The starting design is an antibody Fv, with heavy (HC) and light (LC) chains, set against a helical surface of a bacterial nucleotidyltransferase. All structures and binding effects described here are computed, and none has been measured.

Target sequence: MAEKALATLKELAFLEDPSPVERDAAIQRFEYTFEAFWKALQAYLREKEGLEGASPKGVIRLAREVGLLRDEEARLALGMVDDRSLTVHTYNEPLARAIFRRLPDYARLMEQVLGRLRR

Starting design: VH: QVQLVQSGGEVKKPGASVKVSCKASGYTFNNFEISWVRQAPGQGLEWMGWIDPDDGYTNYEQKFQGRVTMTTDTSTGTAYMELRSLTSDDTAVYYCARNPTRPYALDGYGGMDVWGQGTTVTVSS VL: DIQLTQSPDSLAVSLGERATINCKSSQSLYFTGFRGNALAWYQQKPGQPPKLLIYWASTRASGVPDRFSGSGSGTDFTLTISSLQAEDVAVYYCQQSLSEPYTFGGGTKVDIK

Predicted starting complex, target first:
Amino acid sequence: MAEKALATLKELAFLEDPSPVERDAAIQRFEYTFEAFWKALQAYLREKEGLEGASPKGVIRLAREVGLLRDEEARLALGMVDDRSLTVHTYNEPLARAIFRRLPDYARLMEQVLGRLRR
Amino acid sequence: QVQLVQSGGEVKKPGASVKVSCKASGYTFNNFEISWVRQAPGQGLEWMGWIDPDDGYTNYEQKFQGRVTMTTDTSTGTAYMELRSLTSDDTAVYYCARNPTRPYALDGYGGMDVWGQGTTVTVSS
Amino acid sequence: DIQLTQSPDSLAVSLGERATINCKSSQSLYFTGFRGNALAWYQQKPGQPPKLLIYWASTRASGVPDRFSGSGSGTDFTLTISSLQAEDVAVYYCQQSLSEPYTFGGGTKVDIK
């Protein structure tokens, strides 16, 4: 689920000069990909570590505590939580451009972490 | 207006505890970390730790581990810092300050942009 | 923990002259995820809380006069007051926000010569 959503996000996240339509689609794909990602992380922590995270922030903080995420990775992942909460306002064009600019780093992070969950 | 208003100054004896309050207004309380910073007379700023009101997560500076408890009451928008087993070395002004947890600058702030007025705690025998 | 060393400890500058304050970090403050440096500068006047001047190393906070500027990257950072005014007499602190705990520099006192 998360890996399939991530593939769709990657189709658009690395565009150098996206149209407004491509940017909006990329942000929508980020919404779905992040939701699937943090739930995959939640399931992993429950199954492999016996830990319950009830929220995206809680899950990310637990992943840092057990060593699944490095400090800088956890801070970047918390940035995804914040941007996810702001996507309802992306008809604000400066905000939409700011979020889009961060999507390449978000996509790379989610890919690396999902790869760790398969191990 | 965004502001943080702290409880009044206190005089304590060694071995006692102090609990300082920090009432936030003018913004969404859960969206920002609250840091606690102290300043001994004539000294620099010392970061004590922070709390995220959204999930209650705390991170304390090592020297305060075991002596400090930071909490929030999200229904009133109030942060609290309790420091236990006081010594004269704890005589200081204690500040609360708002800082973004976010590594990105969506609001344009990567630092502590709003500070409380300070609470003087004096520890003397 | 990341340590910040400020220099000088104190500085006396004539009105209208340039004041330069340095902050050196024990490790790089560049945050690759957001392509910026997690360094802030604060001004503190006697009896007052600190006031944020600069964040992300070089971005002025709202309401801060143009004479205040921040520069540097990685481990070496500078706060410059291009033309010192009487109201700029204060202690200045740098602070990193890359990694918890968010540490401060030791401060630099700026006075009028």
């Amino acid at each position: 689920m998360a890996e399939k959503a991530l593939a769709t996000l990657k189709e658009l996240a690395f565009l150098e000069d996206p149209s407004p339509v491509e940017r909006d689609a990329a942000i929508q794909r980020f919404e779905y990909t992040f939701e699937a990602f943090w739930k995959a992380l939640q399931a992993y922590l429950r199954e492999k570590e016996g830990l319950e995270g009830a929220s995206p922030k809680g899950v990310i903080r637990l992943a840092r505590e057990v060593g699944l995420l490095r400090d800088e990775e956890a801070r970047l992942a918390l940035g995804m939580v914040d941007d996810r909460s702001l996507t309802v306002h992306t008809y604000n064009e400066p905000l939409a451009r700011a979020i889009f600019r961060r999507l390449p780093d978000y996509a790379r992070l989610m890919e690396q972490v999902l790869g760790r969950l398969r191990r | 207006q965004v502001q943080l208003v702290q409880s009044g100054g206190e005089v304590k004896k060694p071995g006692a505890s102090v609990k300082v309050s920090c009432k936030a207004s003018g913004y969404t309380f859960n969206n920002f970390e609250i840091s606690w910073v102290r300043q001994a007379p004539g000294q620099g700023l010392e970061w004590m730790g922070w709390i995220d009101p959204d999930d209650g997560y705390t991170n304390y500076e090592q020297k305060f581990q075991g002596r400090v408890t930071m909490t929030t009451d999200t229904s009133t928008g109030t942060a609290y810092m309790e420091l236990r087993s006081l010594t004269s070395d704890d005589t200081a002004v204690y500040y609360c300050a708002r800082n973004p947890t976010r590594p990105y600058a969506l609001d344009g702030y990567g630092g502590m942009d709003v500070w409380g007025q300070g609470t003087t705690v004096t520890v003397s025998s | 923990d990341i340590q910040l060393t400020q220099s000088p400890d104190s500085l006396a500058v004539s009105l209208g002259e340039r004041a330069t304050i340095n902050c050196k970090s024990s490790q790089s403050l560049y945050f690759t995820g957001f392509r910026g440096n997690a360094l802030a500068w604060y001004q503190q006047k006697p009896g007052q809380p600190p006031k944020l001047l600069i964040y992300w190393a070089s971005t002025r906070a709202s309401g801060v006069p143009d004479r205040f500027s921040g520069s540097g990257s990685g481990t070496d950072f500078t706060l410059t007051i291009s033309s010192l005014q009487a109201e700029d007499v204060a202690v200045y602190y740098c602070q990193q926000s890359l990694s918890e705990p968010y540490t401060f520099g030791g401060g630099t006192k700026v006075d009028i010569k």

Numbering runs sequentially along each chain. In CDR-H2, HC Asp52, Asp54 and Asp55 form salt bridges with target Lys57 and Arg61, while CDR-H3 reaches target Asp82, Leu86 and Arg102. CDR-L1 rests against target Glu72, Arg75 and Leu76, and CDR-L3 makes polar contacts with target Arg64 and Arg75. This design serves as the current lead until a variant outranks it.

What happens when HC Asp54, in CDR-H2, is changed to Leu?

Result: A large predicted loss. The aspartate forms a salt bridge with target Lys57, and the variant has no reliably modelled pose. Leucine is similar in size but uncharged, so the missing carboxylate is the likely cause.

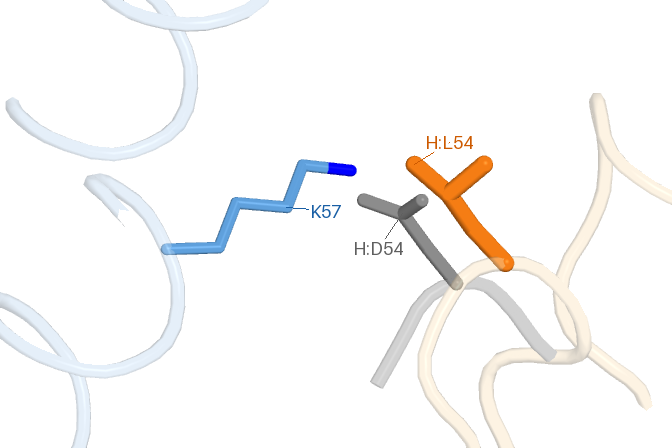
HC Asp54 to Leu near target Lys57, with the old side chain gray, the new one orange and the target blue. In every panel, a dashed line is a polar contact in that particular model; some don't hold up in repeat predictions, and the text doesn't count them.

How does the neighbouring edit, HC Asp55 to Leu, fare?

Result: It ranks far worse. Asp55 pairs with target Arg61, and with leucine the model cannot place the binder with confidence. A hydrocarbon side chain probably leaves that positive charge poorly compensated.

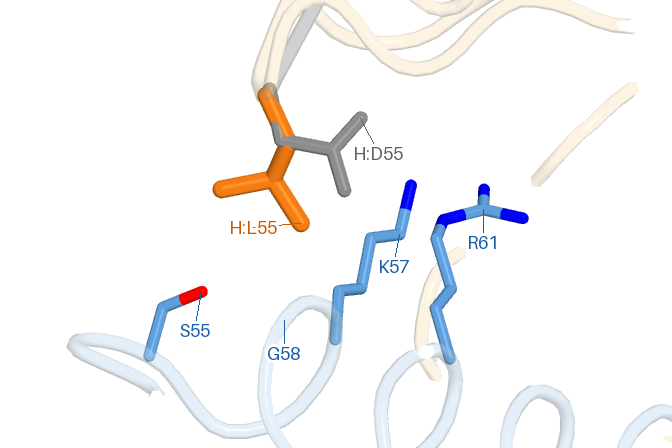
HC Asp55 to Leu, overlaid on the earlier pose, near target Lys57 and Arg61.

What follows from combining HC Thr101 to Asn, HC Gly110 to Phe and LC Glu100 to Asp?

Result: A large predicted gain, making this the current lead. In CDR-H3, HC Thr101 grazes target Asp82, whereas Asn grazes target Arg75; neither Gly nor Phe at HC 110 makes steady contact. In CDR-L3, shortening Glu100 trades a salt bridge with target Arg64 for a backbone hydrogen bond to target Asp71, despite their like charges.

The pose shifts: HC Glu33 now pairs with target Arg75 and HC Tyr57 hydrogen-bonds to target Arg64, while HC Asp52 loses its bridge to target Lys57. The new fit may explain the gain, but no single edit can be credited.

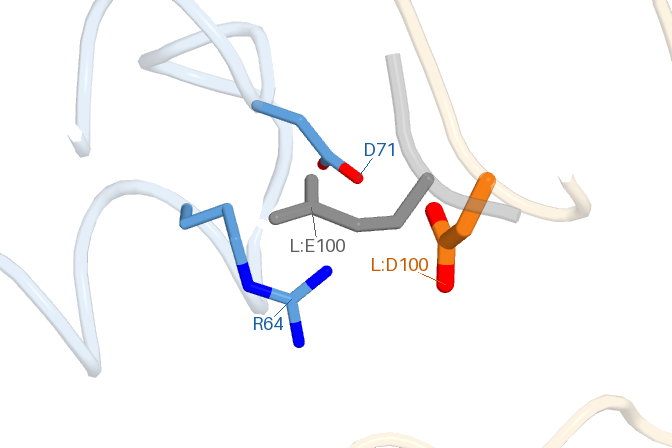
LC Glu100 to Asp near target Arg64 and Asp71, with the old binder overlaid on the new pose.

What is the effect of LC Tyr30 to Trp, LC Ser97 to Lys and LC Asp100 to Tyr together?

Result: The predicted effect is strongly negative. In CDR-L1, Trp30 loses the tyrosine's light touch on target Arg70. In CDR-L3, Lys97 swaps a hydrogen bond to target Glu72 for a backbone one to target Arg75, and Tyr100 leaves target Asp71 to lie against target Arg64. The binder moves and the HC Glu33 bridge to target Arg75 breaks, perhaps because these larger side chains fit poorly.

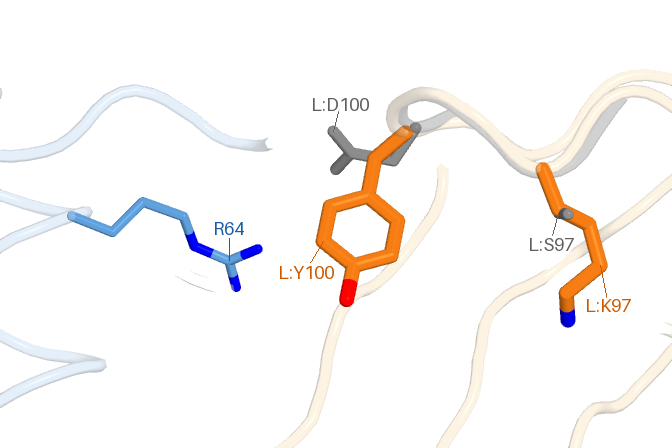
LC Asp100 to Tyr and LC Ser97 to Lys near target Arg64, with the old binder overlaid on the new pose.

How does the design respond to HC Tyr104 to Glu, LC Phe31 to Tyr and LC Ser99 to Asp?

Result: It ranks far worse. In the current lead, HC Tyr104 lies against target Leu76, Arg102 and Tyr106 and hydrogen-bonds to target Asp105. LC Phe31 covers target Glu72, Glu73 and Leu76, and LC Ser99 brushes target Arg70 and Asp71. The variant has no dependable pose. Repulsion between the new carboxylates and the target's is plausible, though the edits are not separated.

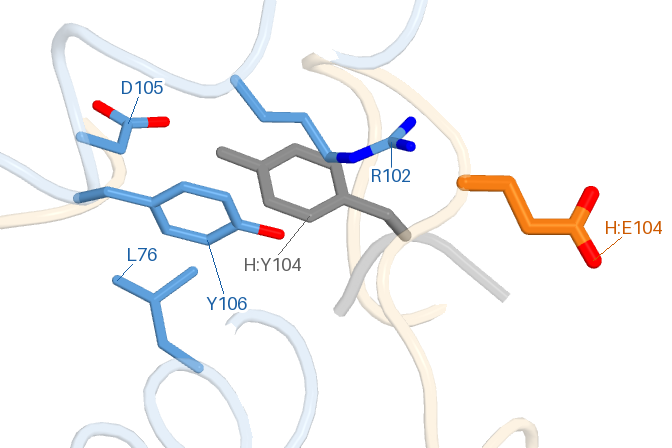
HC Tyr104 to Glu near target Leu76, Arg102, Asp105 and Tyr106.

What does HC Pro100 to Asn do in CDR-H3?

Result: It is predicted to be deleterious. Proline only skims target Arg75, and asparagine makes no lasting contact. The pose shifts, restoring the HC Asp52 bridge to target Lys57 but breaking the HC Glu33 bridge to target Arg75 and loosening CDR-H3 packing. The cost seems indirect, arising from how this particular design rearranges.

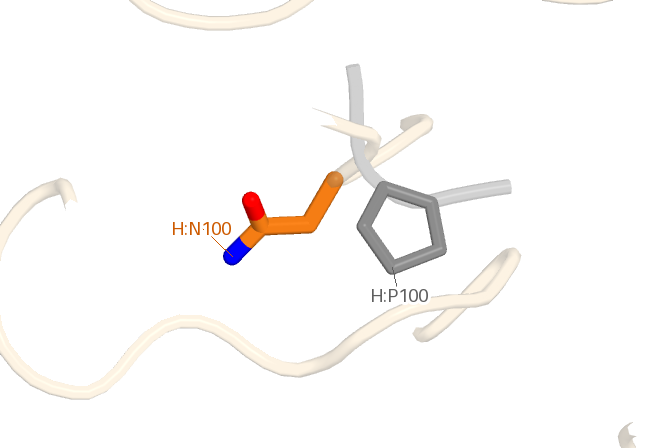
HC Pro100 to Asn, with no target residue close enough to draw.

What comes of LC Ala38 to Val, in CDR-L1?

Result: A predicted gain, and this variant becomes the current lead. Alanine just reaches target Glu72, while valine has no steady contact. In the shifted pose, LC Phe34 settles against target Glu72 and Leu76, HC Asp52 regains target Lys57, and CDR-H3 loses some packing. Valine may act by repositioning its loop.

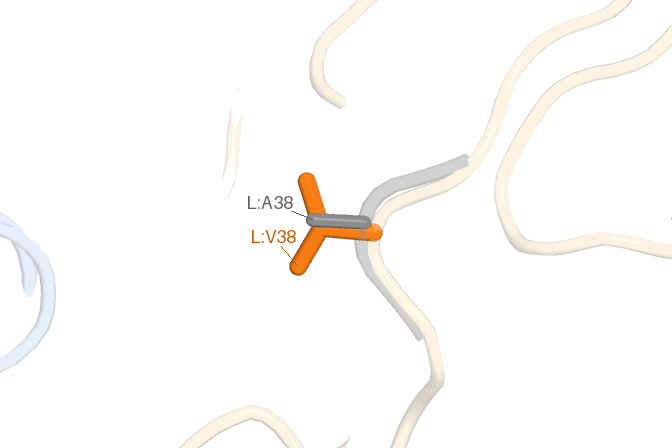
LC Ala38 to Val, with the old binder overlaid on the new pose and no target residue close enough to draw.

How does HC Asp55 to Tyr compare with the current lead?

Result: It ranks far worse. Aspartate rests against target Lys57 and pairs with target Arg61; tyrosine yields no trustworthy pose. Together with the leucine variant, this suggests that neither aliphatic nor aromatic bulk substitutes for the charge.

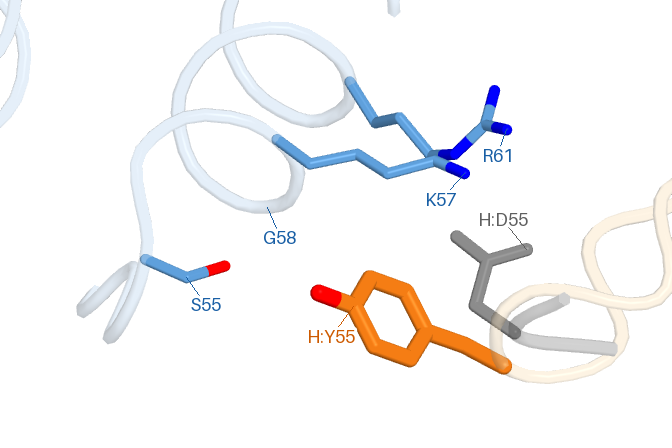
HC Asp55 to Tyr, overlaid on the earlier pose, near target Lys57 and Arg61.

What about HC Asp52 to Tyr, in the same loop?

Result: The predicted loss is large. Asp52 bridges both target Lys57 and Arg61, and the variant's placement is uncertain. Tyrosine can form neither salt bridge and may also crowd the site.

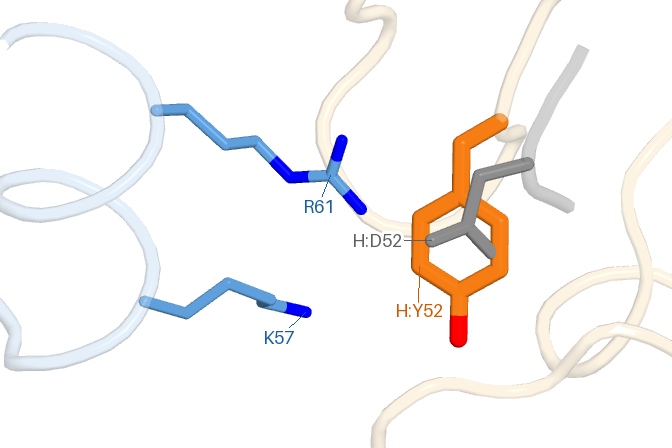
HC Asp52 to Tyr near target Lys57 and Arg61.

What happens with HC Pro103 to Val, LC Arg35 to Lys and LC Tyr102 to Phe?

Result: The predicted effect is negative. In CDR-H3, Pro103 grazes target Asp82, and valine adds only glancing contacts nearby. In CDR-L1, Lys35 keeps the salt bridge to target Asp105, but loses arginine's hydrogen bond to the backbone of target Arg101 and sits near the like charge of target Arg108. In CDR-L3, Phe102 lacks the hydroxyl that bonds to target Arg75. Either lost hydrogen bond could contribute.

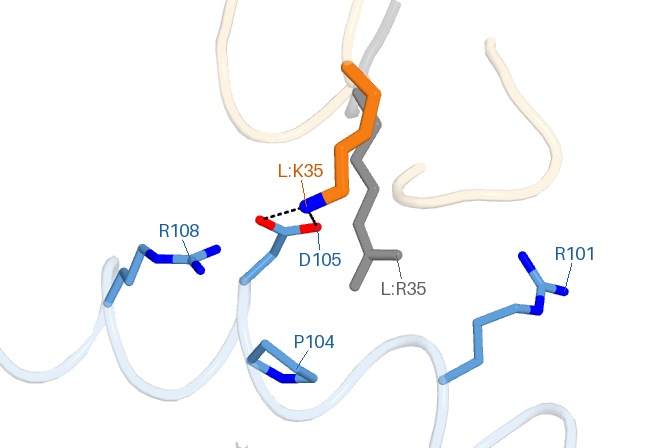
LC Arg35 to Lys near target Arg101, Asp105 and Arg108.

How do HC Tyr57 to Met, HC Ala105 to Gly and LC Arg35 to Glu perform together?

Result: The combination ranks far worse. HC Tyr57, in CDR-H2, lies against target Arg61 and Glu65 and hydrogen-bonds to target Arg64 and Glu65, while HC Ala105 only brushes target Leu86. No reliable pose emerges for the variant. Methionine lacks the ring and hydroxyl, and LC Glu35 would face the like charge of target Asp105, so either could be responsible.

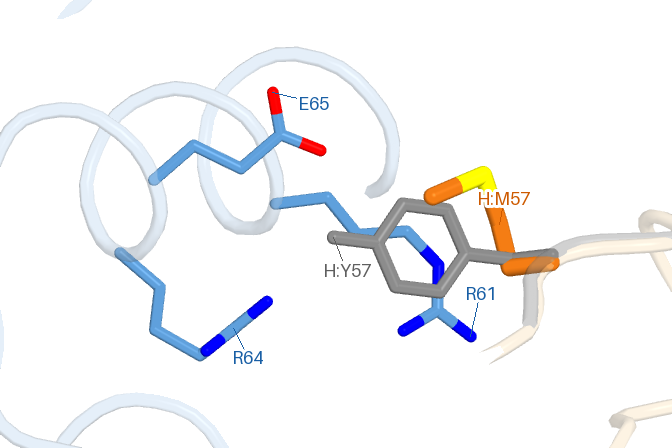
HC Tyr57 to Met, overlaid on the earlier pose, near target Arg61, Arg64 and Glu65.

What is the outcome of HC Tyr104 to Arg?

Result: It is predicted to be neutral, so the current lead stands. By this step the tyrosine no longer has a steady target contact, and arginine merely skims target Leu86 and Arg102. Little appears to be at stake here in this pose.

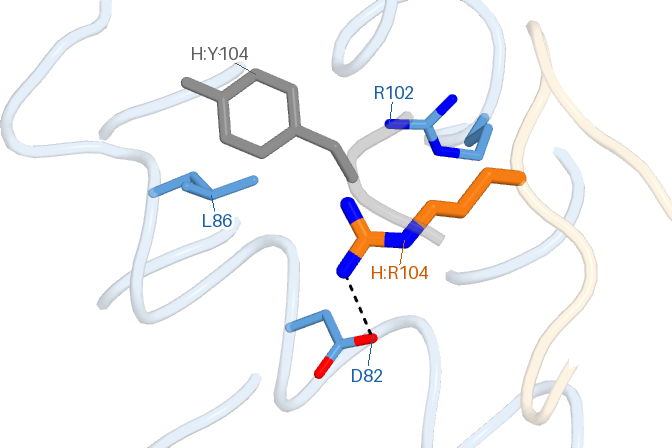
HC Tyr104 to Arg near target Asp82, Leu86 and Arg102, with the old binder overlaid on the new pose.

How does LC Thr32 to Trp, in CDR-L1, turn out?

Result: It ranks better and becomes the current lead. Threonine hardly reaches target Asp105, whereas tryptophan lies against target Leu76, Asp105, Arg108 and Leu109. Its broad ring probably helps by covering the two leucines and the nonpolar portions of the charged side chains.

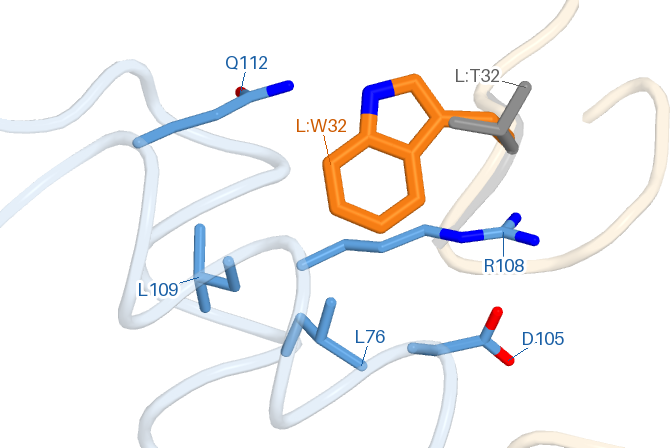
LC Thr32 to Trp near target Leu76, Asp105, Arg108 and Leu109.

What follows from HC Tyr109 to Thr, in CDR-H3?

Result: The ranking is essentially unchanged, and the edit is not kept. Neither side chain holds a contact with the target. LC Asp100 gains a salt bridge with target Arg75, without evident benefit.

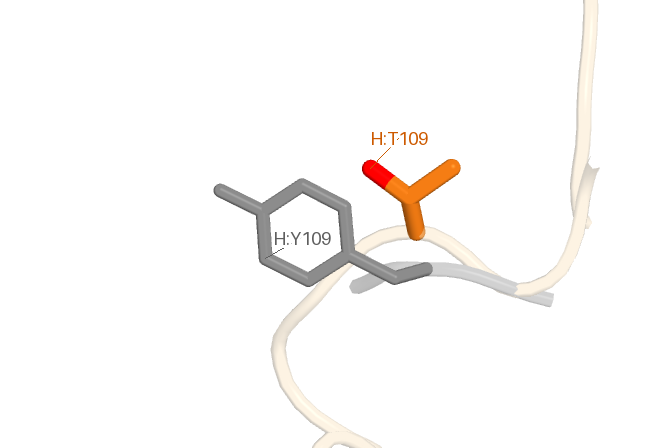
HC Tyr109 to Thr, with no target residue close enough to draw.

What does HC Leu106 to Pro do?

Result: The predicted effect is negligible, and leucine stays. It touches the target in the starting design but has no steady contact now, nor does proline, which may explain the tolerance. HC Tyr104 picks up a hydrogen bond to target Asp105.

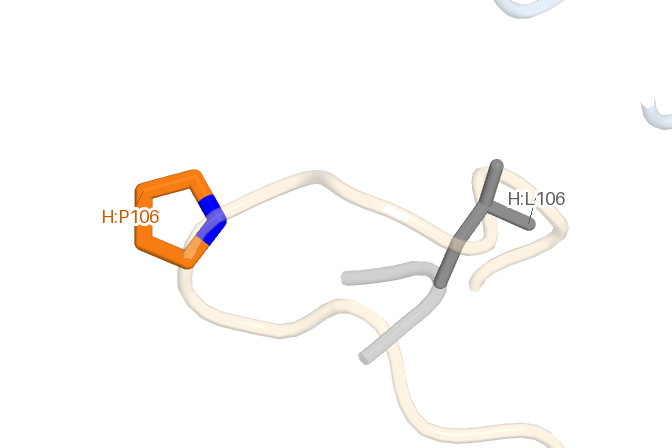
HC Leu106 to Pro, with the old binder overlaid on the new pose and no target residue close enough to draw.

How does HC Pro100 to Asn fare on the current lead?

Result: This time it is predicted to be neutral, and it is not adopted. The faint contact with target Arg75 again disappears, but HC Trp50 comes to rest against that arginine and the HC Glu33 bridge survives. The edit's cost apparently depends on the surrounding design.

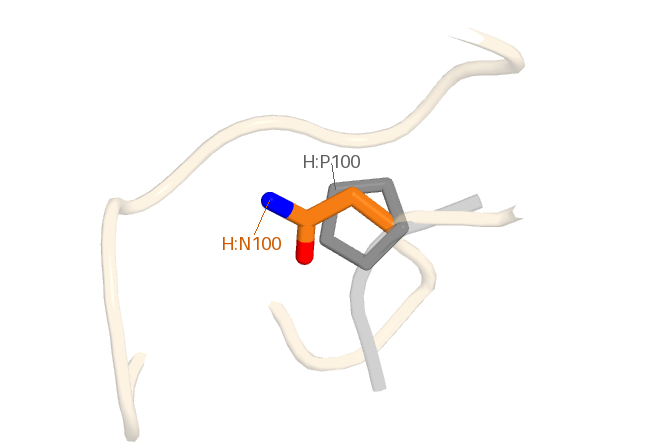
HC Pro100 to Asn, with no target residue near enough to show.

What is the effect of HC Asn30 to Thr, HC Phe32 to Tyr and HC Gly108 to Tyr?

Result: There is no clear predicted gain or loss, so the current lead remains. Both CDR-H1 positions lack steady contacts before and after. In CDR-H3, Tyr108 just reaches target Arg102, which glycine does not, and LC Asp100 gains a bridge to target Arg75. These edits seem too peripheral to matter.

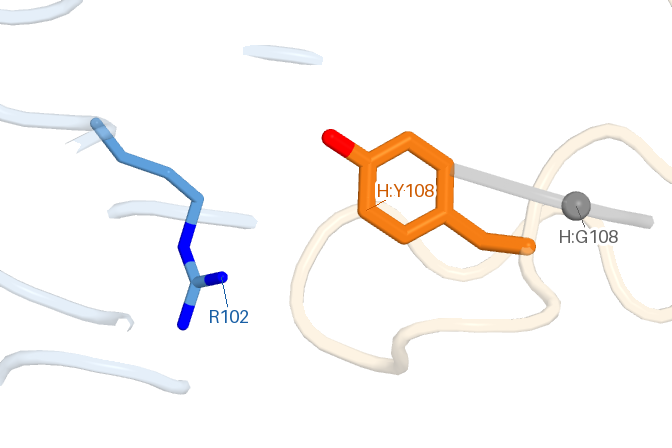
HC Gly108 to Tyr near target Arg102, with the old binder overlaid on the new pose.

The best design overall carries HC Thr101 to Asn, HC Gly110 to Phe, LC Glu100 to Asp, LC Ala38 to Val and LC Thr32 to Trp. It ranks far better than the start and has a confidently predicted interface, in which HC Phe110 now lies against target Arg75.

Final design: VH: QVQLVQSGGEVKKPGASVKVSCKASGYTFNNFEISWVRQAPGQGLEWMGWIDPDDGYTNYEQKFQGRVTMTTDTSTGTAYMELRSLTSDDTAVYYCARNPNRPYALDGYFGMDVWGQGTTVTVSS VL: DIQLTQSPDSLAVSLGERATINCKSSQSLYFWGFRGNVLAWYQQKPGQPPKLLIYWASTRASGVPDRFSGSGSGTDFTLTISSLQAEDVAVYYCQQSLSDPYTFGGGTKVDIK

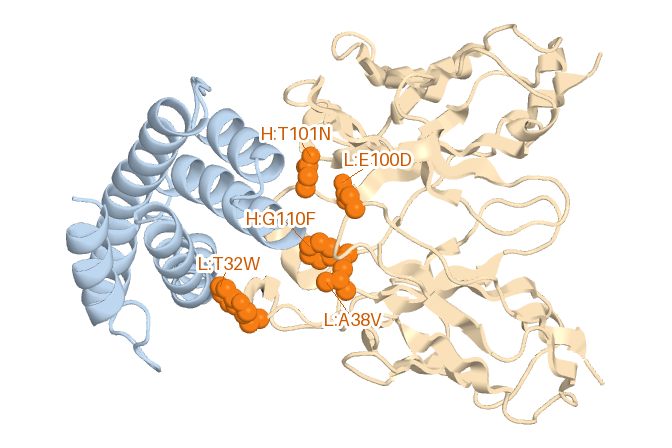
The whole final complex, with the target pale blue, the binder pale orange and side chains that differ from the start as orange spheres.

Against this target, the predictions favor carboxylates at HC 52, 54 and 55, facing target Lys57 and Arg61. They favor large aromatics over the patch around target Leu76, with Trp at LC 32 joining LC Phe31 and Phe34, and Val at LC 38 as likely indirect support. The preferred pose also has HC Glu33, HC Phe110 and LC Tyr102 engaging target Arg75, HC Tyr57 bonding to target Arg64 and Glu65, and LC Arg35 pairing with target Asp105, though none of these is tested alone.

The predictions argue most clearly against replacing the CDR-H2 aspartates with uncharged bulk. More tentatively, they disfavor enlarging LC 97 and 100, adding acids near the target's own, and removing hydrogen-bonding groups from the interface. Edits at HC 104, 106 and 109 offer little once those positions are out of contact.